User: The target is peptidyl-tRNA hydrolase from Delphacidae.

Target sequence: MDYPWIIKQLALAAVGTIVGYAIGKLAKKTLKNNEEKKQDGEQIDCHIALMINSSLKMGKGKVAAQCGHSVVALMKQTRKVSPHLYEACARGACRMQLYAVDSSDDFKRLKVAANQLSLTNYVVADAGRTQIASGSLTVLGVGPASADVIKQIVAGLPTYK

Starting nanobody, numbered sequentially: QVQLQESGGGLVQAGGSLTLSCAVSGLTLITLLTGWFRQAPGKEREFVAAIFVILERTYYTDSVKGRFTISRDNAKNTVFLQMNSLKPEDTAVYYCAAATEFDKDKVGILGYYNYWGQGTQVTVSS

Structure prediction before any mutation:
């Protein structure tokens, strides 16, 4: 039982498509009628930011898995606290952008800012690095939220390449 | 609405120190850049220092580097300007300013700032 959780953390290493898969599959099946409503402006203006701790020099596959963990956690939270945003993301209206953060101190400041903005957020820790008390913080996911709010928290960050 | 209130100005002897405060009220994270400008008698208002609020990155005009430090109290929505080794040339009215956007190439441009305080006088005597 313990290792299914850990394996999910690690097995999401190639998860870039799983991130879109989980959100897109739920969205399309349950809410296809809602895509035509007058709320399209909010749903078109629905963004997730994934901030990657580039100081850790993770390979692309590990980055993808860590992003997947973050998005899954964001969707679980969003379904509970903002069902309408969950439904928008589920039908594929959510836009995701990846950003680079080049220090762990900046990473921690961004998590504080996400909380101050009352944004749904989740920090992924590397489960395979338990010799340090807290593990390495790899990805901070923020949102879904409006572009205006997301722009505030990602201001000054370069895109992740 | 965002409002800015400066405090901490006064008279100080050359070589002394002074701390200016800028209390920012309203929605704190709609202002991404908070800074200080100063205007000496007969001169134009000039950039002194700024802080990008989210990542706490700091910017200074050359004449104050190493002497002035800008910082922020995360809990109080207050930005500080610690001014050390003050010179008579630092005598000016100091204005707090804030912008709702961030572009590192525009931190020193007056027109980039949306909100302004009333100013606080700093006088450095020899």

Reply: All structures and binding outcomes here are computational estimates, and none has been measured.

User: What do L32V, F52L and L110E do in the nanobody?

Reply: Together they are predicted to stabilize the complex, giving the new template, the design that later rounds build on. In CDR1, Val32 keeps leucine's contact with target Gln152 and adds Ala155. In CDR2, Leu52 rests on target Ala155 as phenylalanine does, so smaller hydrophobic side chains seem sufficient here. Binder position 110 has no steady contact either way.

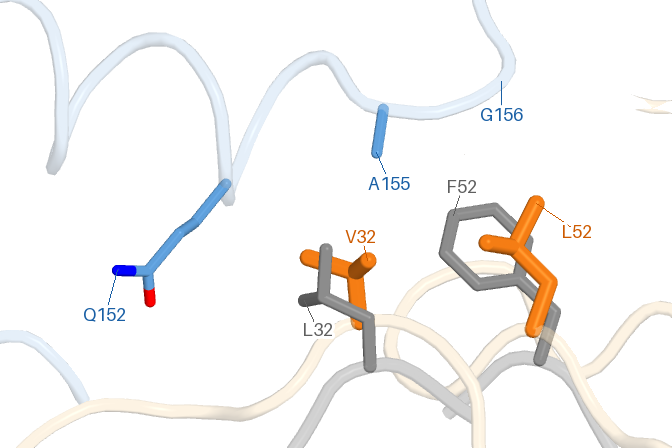
L32V and F52L near target Gln152, Ala155 and Gly156, with old side chains gray, new ones orange and target residues blue. The close-ups each come from a single predicted structure, whose polar contacts are dashed; a bond that most other predictions lack is treated as absent in the text.

User: What about L29Y with N114D?

Reply: The modelled interaction gets stronger, and this becomes the template. Binder Leu29 only grazes target Gln152, whereas Tyr29 lies against Asp148 and Val149, perhaps because a ring covers more of that helix. The pose shifts: binder Thr28 and Thr100 gain backbone hydrogen bonds to target Gln152 and Lys151, respectively, and binder Val32 reaches that lysine. Position 114 in CDR3 stays off the interface.

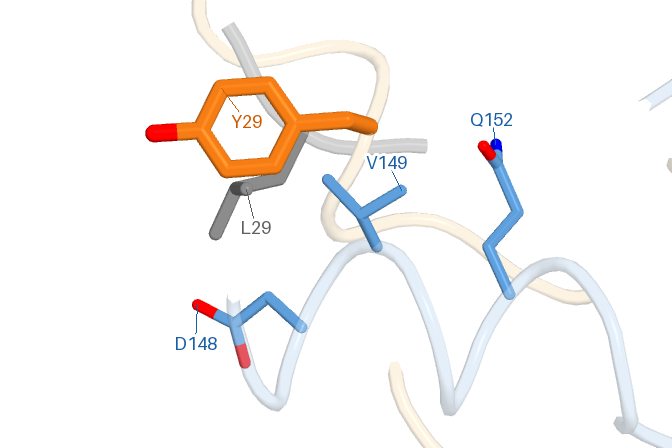
L29Y near target Asp148, Val149 and Gln152, with the old binder laid onto the new pose.

User: And Y29F, F102Y and Y113R?

Reply: They are predicted to destabilize the complex greatly, so the template stays. Lacking the hydroxyl, binder Phe29 leaves target Asp148 and Val149, and neighboring CDR1 contacts disappear as the pose moves. Binder Tyr102 gains a backbone hydrogen bond with target Gly156, and binder Arg57 a salt bridge with target Asp102, apparently without compensating. Binder position 113 makes no steady contact.

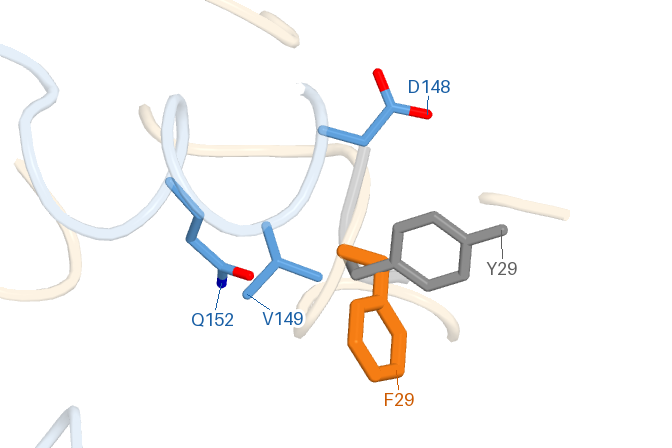
Y29F beside target Asp148, Val149 and Gln152.

User: How do Y29L and I30S fare?

Reply: The modelled interaction gets much weaker, and neither is kept. Binder Leu29 sits on target Leu117 instead of Asp148 and Val149, while the small, polar Ser30 loses isoleucine's contact with target Asp148. Binder Thr28 also loses its hydrogen bond, suggesting that these side chains help position CDR1.

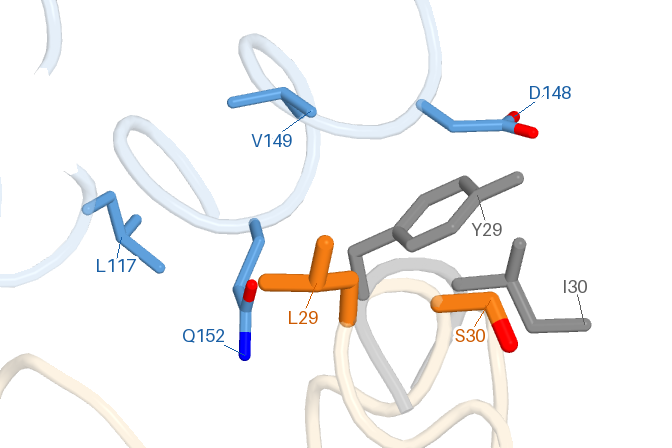
Y29L and I30S with target Leu117, Asp148, Val149 and Gln152.

User: What happens with G111K and Y115R?

Reply: Predicted stability is essentially unchanged, so the template stands. The pose shifts, but neither CDR3 position steadily touches the target before or after.

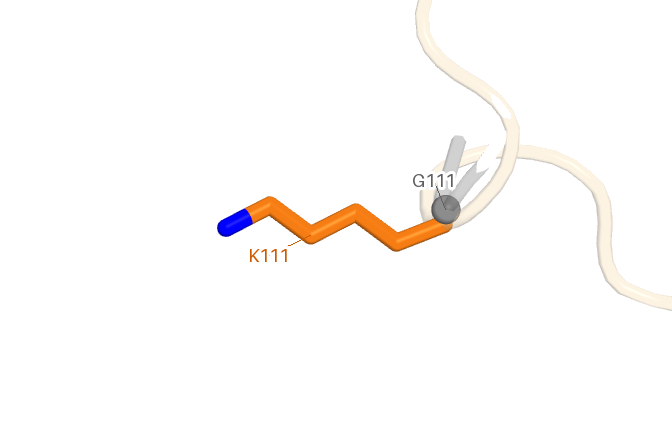
G111K, with no target residue close enough to draw.

User: And L52K with D114E?

Reply: This pair is predicted to destabilize the complex severely and is dropped. No reliable pose emerges. Binder Leu52 covers target Ala155, where burying a charge could be costly, although this round cannot separate that from the replacement at noncontacting position 114.

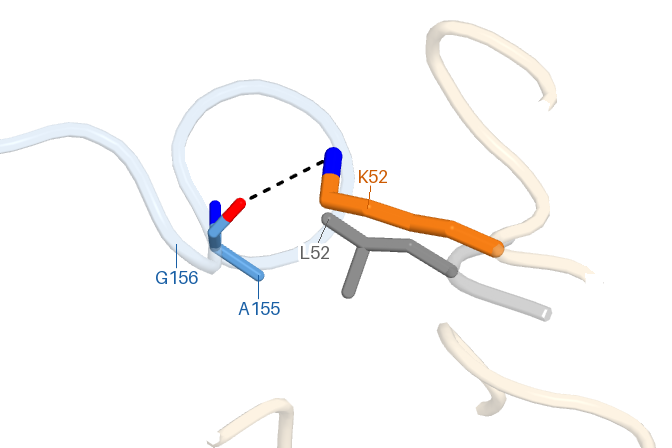
L52K near target Ala155 and Gly156.

User: What do Y29H, G111Y and Y113I give?

Reply: A weaker modelled interaction, leaving the template in place. Binder His29 merely brushes target Gln152, giving up tyrosine's packing, and binder Thr28, Ile30 and Thr31 lose contacts. The shifted pose adds others at target Gly156 and Asp102. Neither CDR3 replacement has a steady contact, though either could act indirectly.

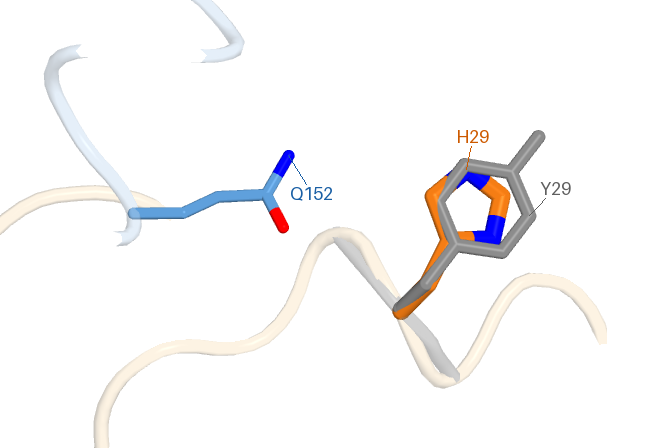
Y29H near target Gln152, with the old binder laid onto the new pose.

User: How about I54F and Y112W?

Reply: They are predicted to destabilize the complex and are not retained. In CDR2, Phe54 keeps isoleucine's contacts with target Ala113 and Gln152 and adds Leu117 and Ile153 as the pose shifts. Binder position 112 stays out of contact. The added packing does not explain the loss.

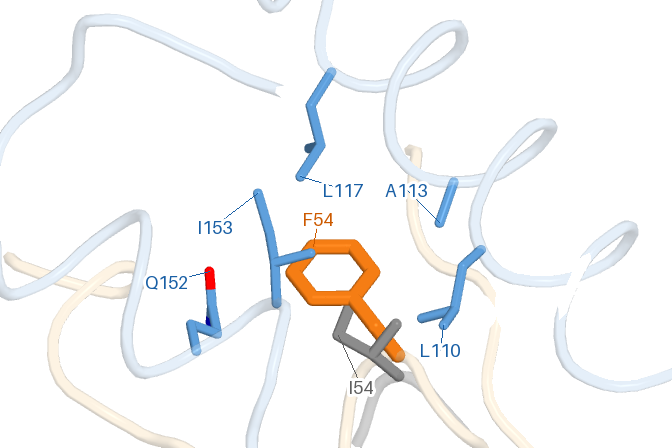
I54F among target Leu110, Ala113, Leu117, Gln152 and Ile153.

User: And Y29H with T31V?

Reply: The modelled interaction gets stronger, and both enter the template. Binder His29 keeps target Val149 but not Asp148. Binder Val31 preserves threonine's hydrogen bond to target Gln152, which uses the backbone and needs no hydroxyl. These contacts leave the gain unexplained, and histidine's differing results suggest that its accompanying replacements matter.

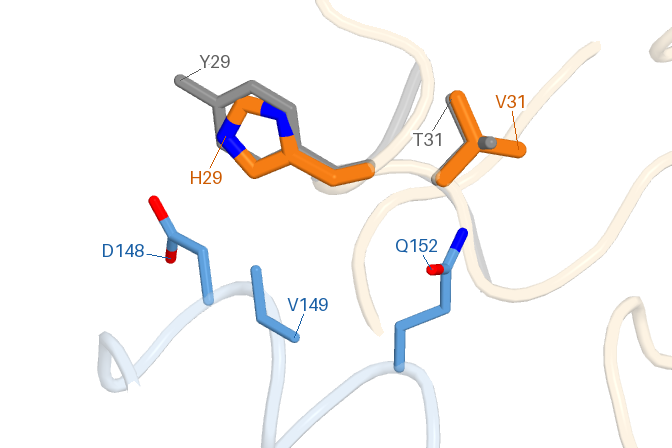
Y29H and T31V beside target Asp148, Val149 and Gln152.

User: What comes of V31W, V53I and F102Y?

Reply: The trio is predicted to destabilize the complex, so it is set aside. Binder Trp31 retains the backbone bond to target Gln152, and binder Tyr102 still meets target Gly156. In CDR2, Ile53 loses valine's contact with target Gln152, which may contribute.

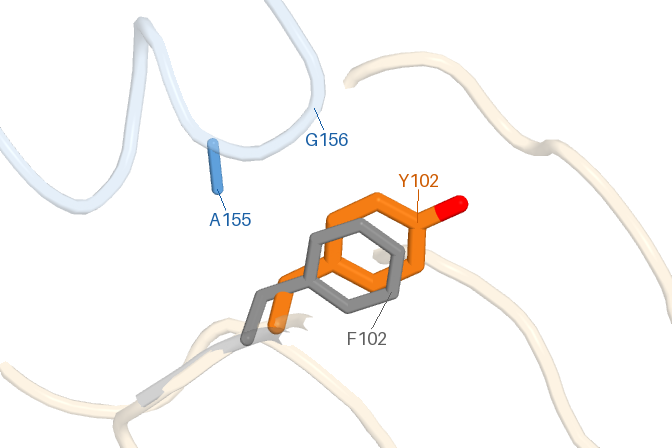
F102Y near target Ala155 and Gly156.

User: What about V31T and V32G?

Reply: The modelled interaction gets far weaker, with no dependable pose, and the template holds. Binder Thr31 is compatible with earlier templates, making Gly32 the likelier cause. Glycine removes the side chain that touches target Lys151, Gln152 and Ala155, and may loosen the loop.

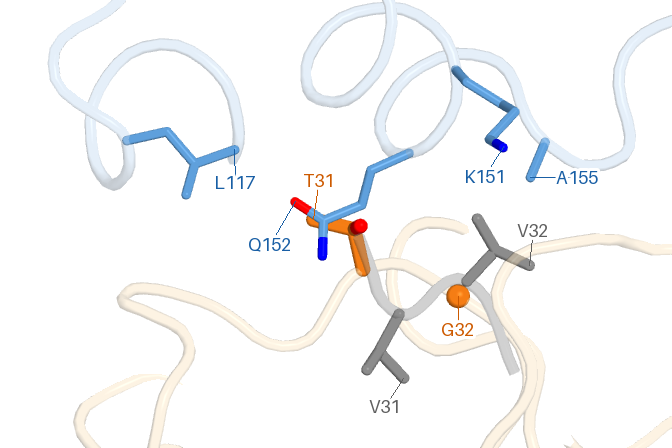
V31T and V32G laid onto the earlier pose, near target Leu117, Lys151, Gln152 and Ala155.

User: And I30F, L55D and F102L?

Reply: They are predicted to destabilize the complex sharply and are discarded. The binder's placement becomes uncertain. In the template, CDR2's Leu55 nestles against target Asp106, Leu110, Gly156 and Leu157, so aspartate would plausibly face both nonpolar surface and a like charge. Disturbing binder Ile30 at target Asp148, or binder Phe102 at target Gly156, may also matter.

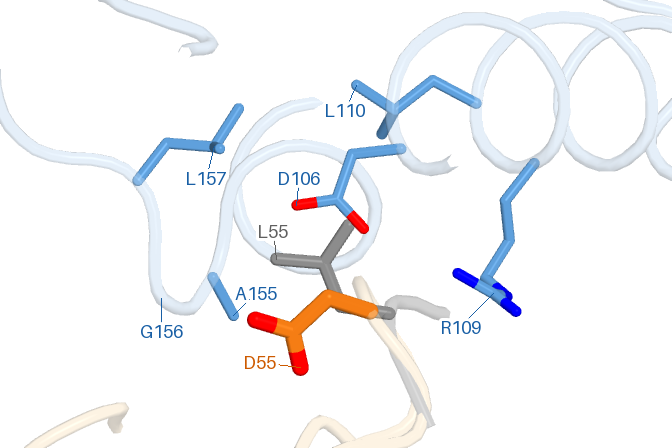
L55D laid onto the earlier pose, among target residues including Asp106, Leu110, Gly156 and Leu157.

User: How do I30R and I54Q compare?

Reply: The modelled interaction stays about level, and the template is unchanged. Binder Arg30 only skims target Asp148, where isoleucine packs. Binder Gln54 keeps target Ala113, Gln152 and Ile153 and adds a hydrogen bond to Gln152, while binder Asn74 gains one to target Gln116. Gains and losses may cancel.

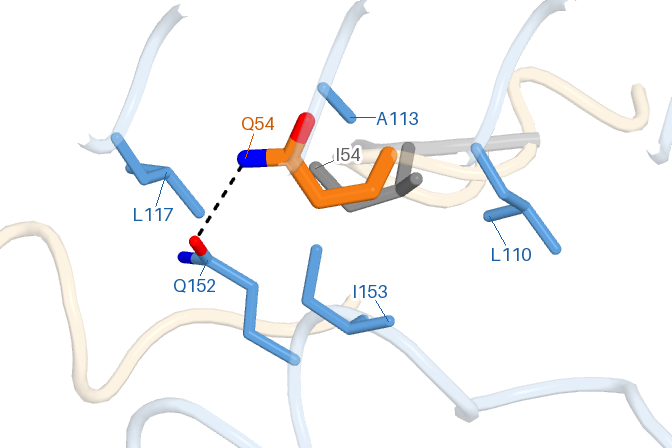
I54Q among target Leu110, Ala113, Leu117, Gln152 and Ile153.

User: What do I30P, R57G and T100G do?

Reply: They are predicted to destabilize the complex heavily, leaving no trustworthy pose, and none is kept. Binder Arg57 supplies a salt bridge to target Asp106 and a hydrogen bond to the Gly156 backbone, both through a side chain that glycine lacks. Proline may distort CDR1 near target Asp148, and binder Gly100 may loosen the backbone bonded to target Lys151.

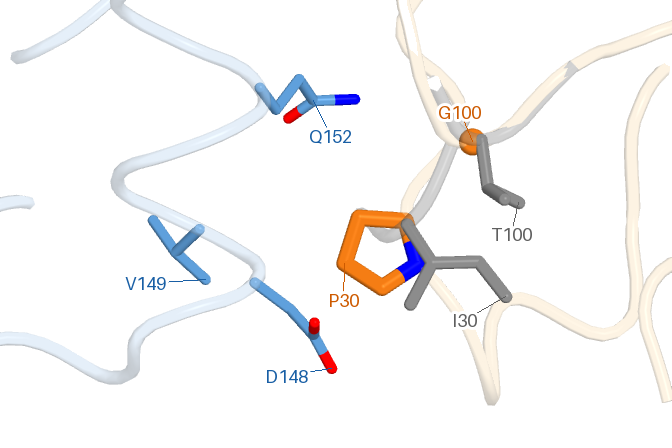
I30P and T100G laid onto the earlier pose, with target Asp148, Val149 and Gln152.

User: And V32L with I54T?

Reply: The modelled interaction gets weaker, so the template remains. Binder Leu32 loses valine's contact with target Gln152. Binder Thr54 hydrogen-bonds to that residue's backbone but now packs only against target Ala113. Binder His29 gains a hydrogen bond while Thr28, Arg57 and Thr100 lose theirs, suggesting a poorer fit across the loops.

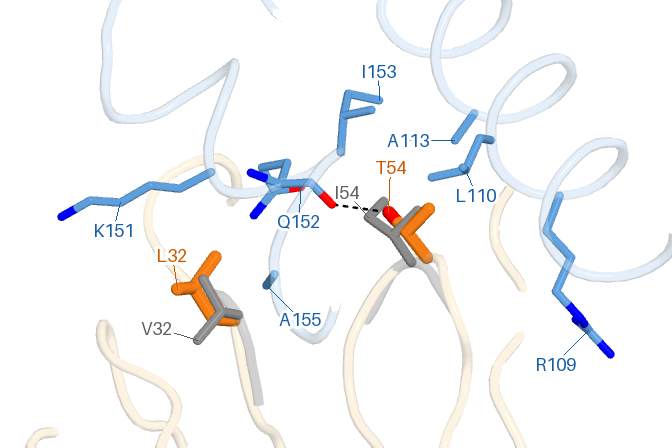
I54T and V32L with target residues including Ala113, Lys151, Gln152, Ile153 and Ala155.

User: Which design is best overall?

Reply: The template from round nine, whose modelled interaction is much stronger than the start's, with a confidently predicted interface. It carries L29H, T31V, L32V, F52L, L110E and N114D.

Final sequence: QVQLQESGGGLVQAGGSLTLSCAVSGLTHIVVLTGWFRQAPGKEREFVAAILVILERTYYTDSVKGRFTISRDNAKNTVFLQMNSLKPEDTAVYYCAAATEFDKDKVGIEGYYDYWGQGTQVTVSS

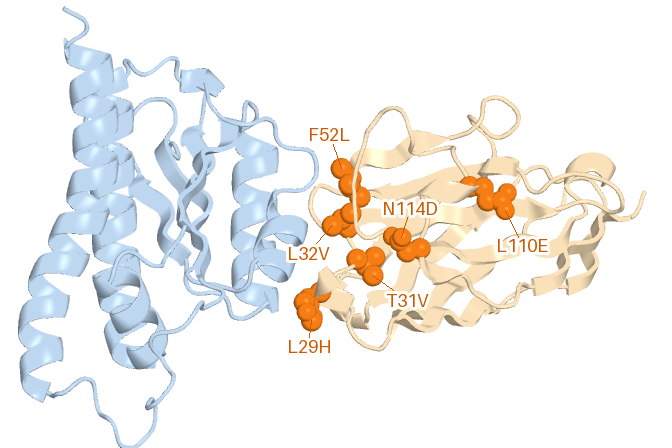
The final complex, with the target pale blue, the binder pale orange and side chains differing from the start as orange spheres.

User: What does this target want from a binder?

Reply: The predictions favor CDR1 lying along the target helix around Gln152. In the binder, that means a polar ring at 29 (tyrosine or, depending on context, histidine), isoleucine at 30, compact valines at 31 and 32, and backbone hydrogen bonds from 28 and 31.

In CDR2, they favor aliphatic side chains at 52 through 55, with glutamine apparently tolerated at 54, and Arg57 paired with target Asp106. In CDR3, Thr100 and Glu101 hold target Lys151 by a backbone hydrogen bond and a salt bridge, while binder Phe102 covers target Gly156.

They disfavor designs with charge at binder positions 52 or 55, glycine at 32, 57 or 100, proline at 30, or phenylalanine or threonine at 54. Because every round combines replacements, each of these preferences remains an inference.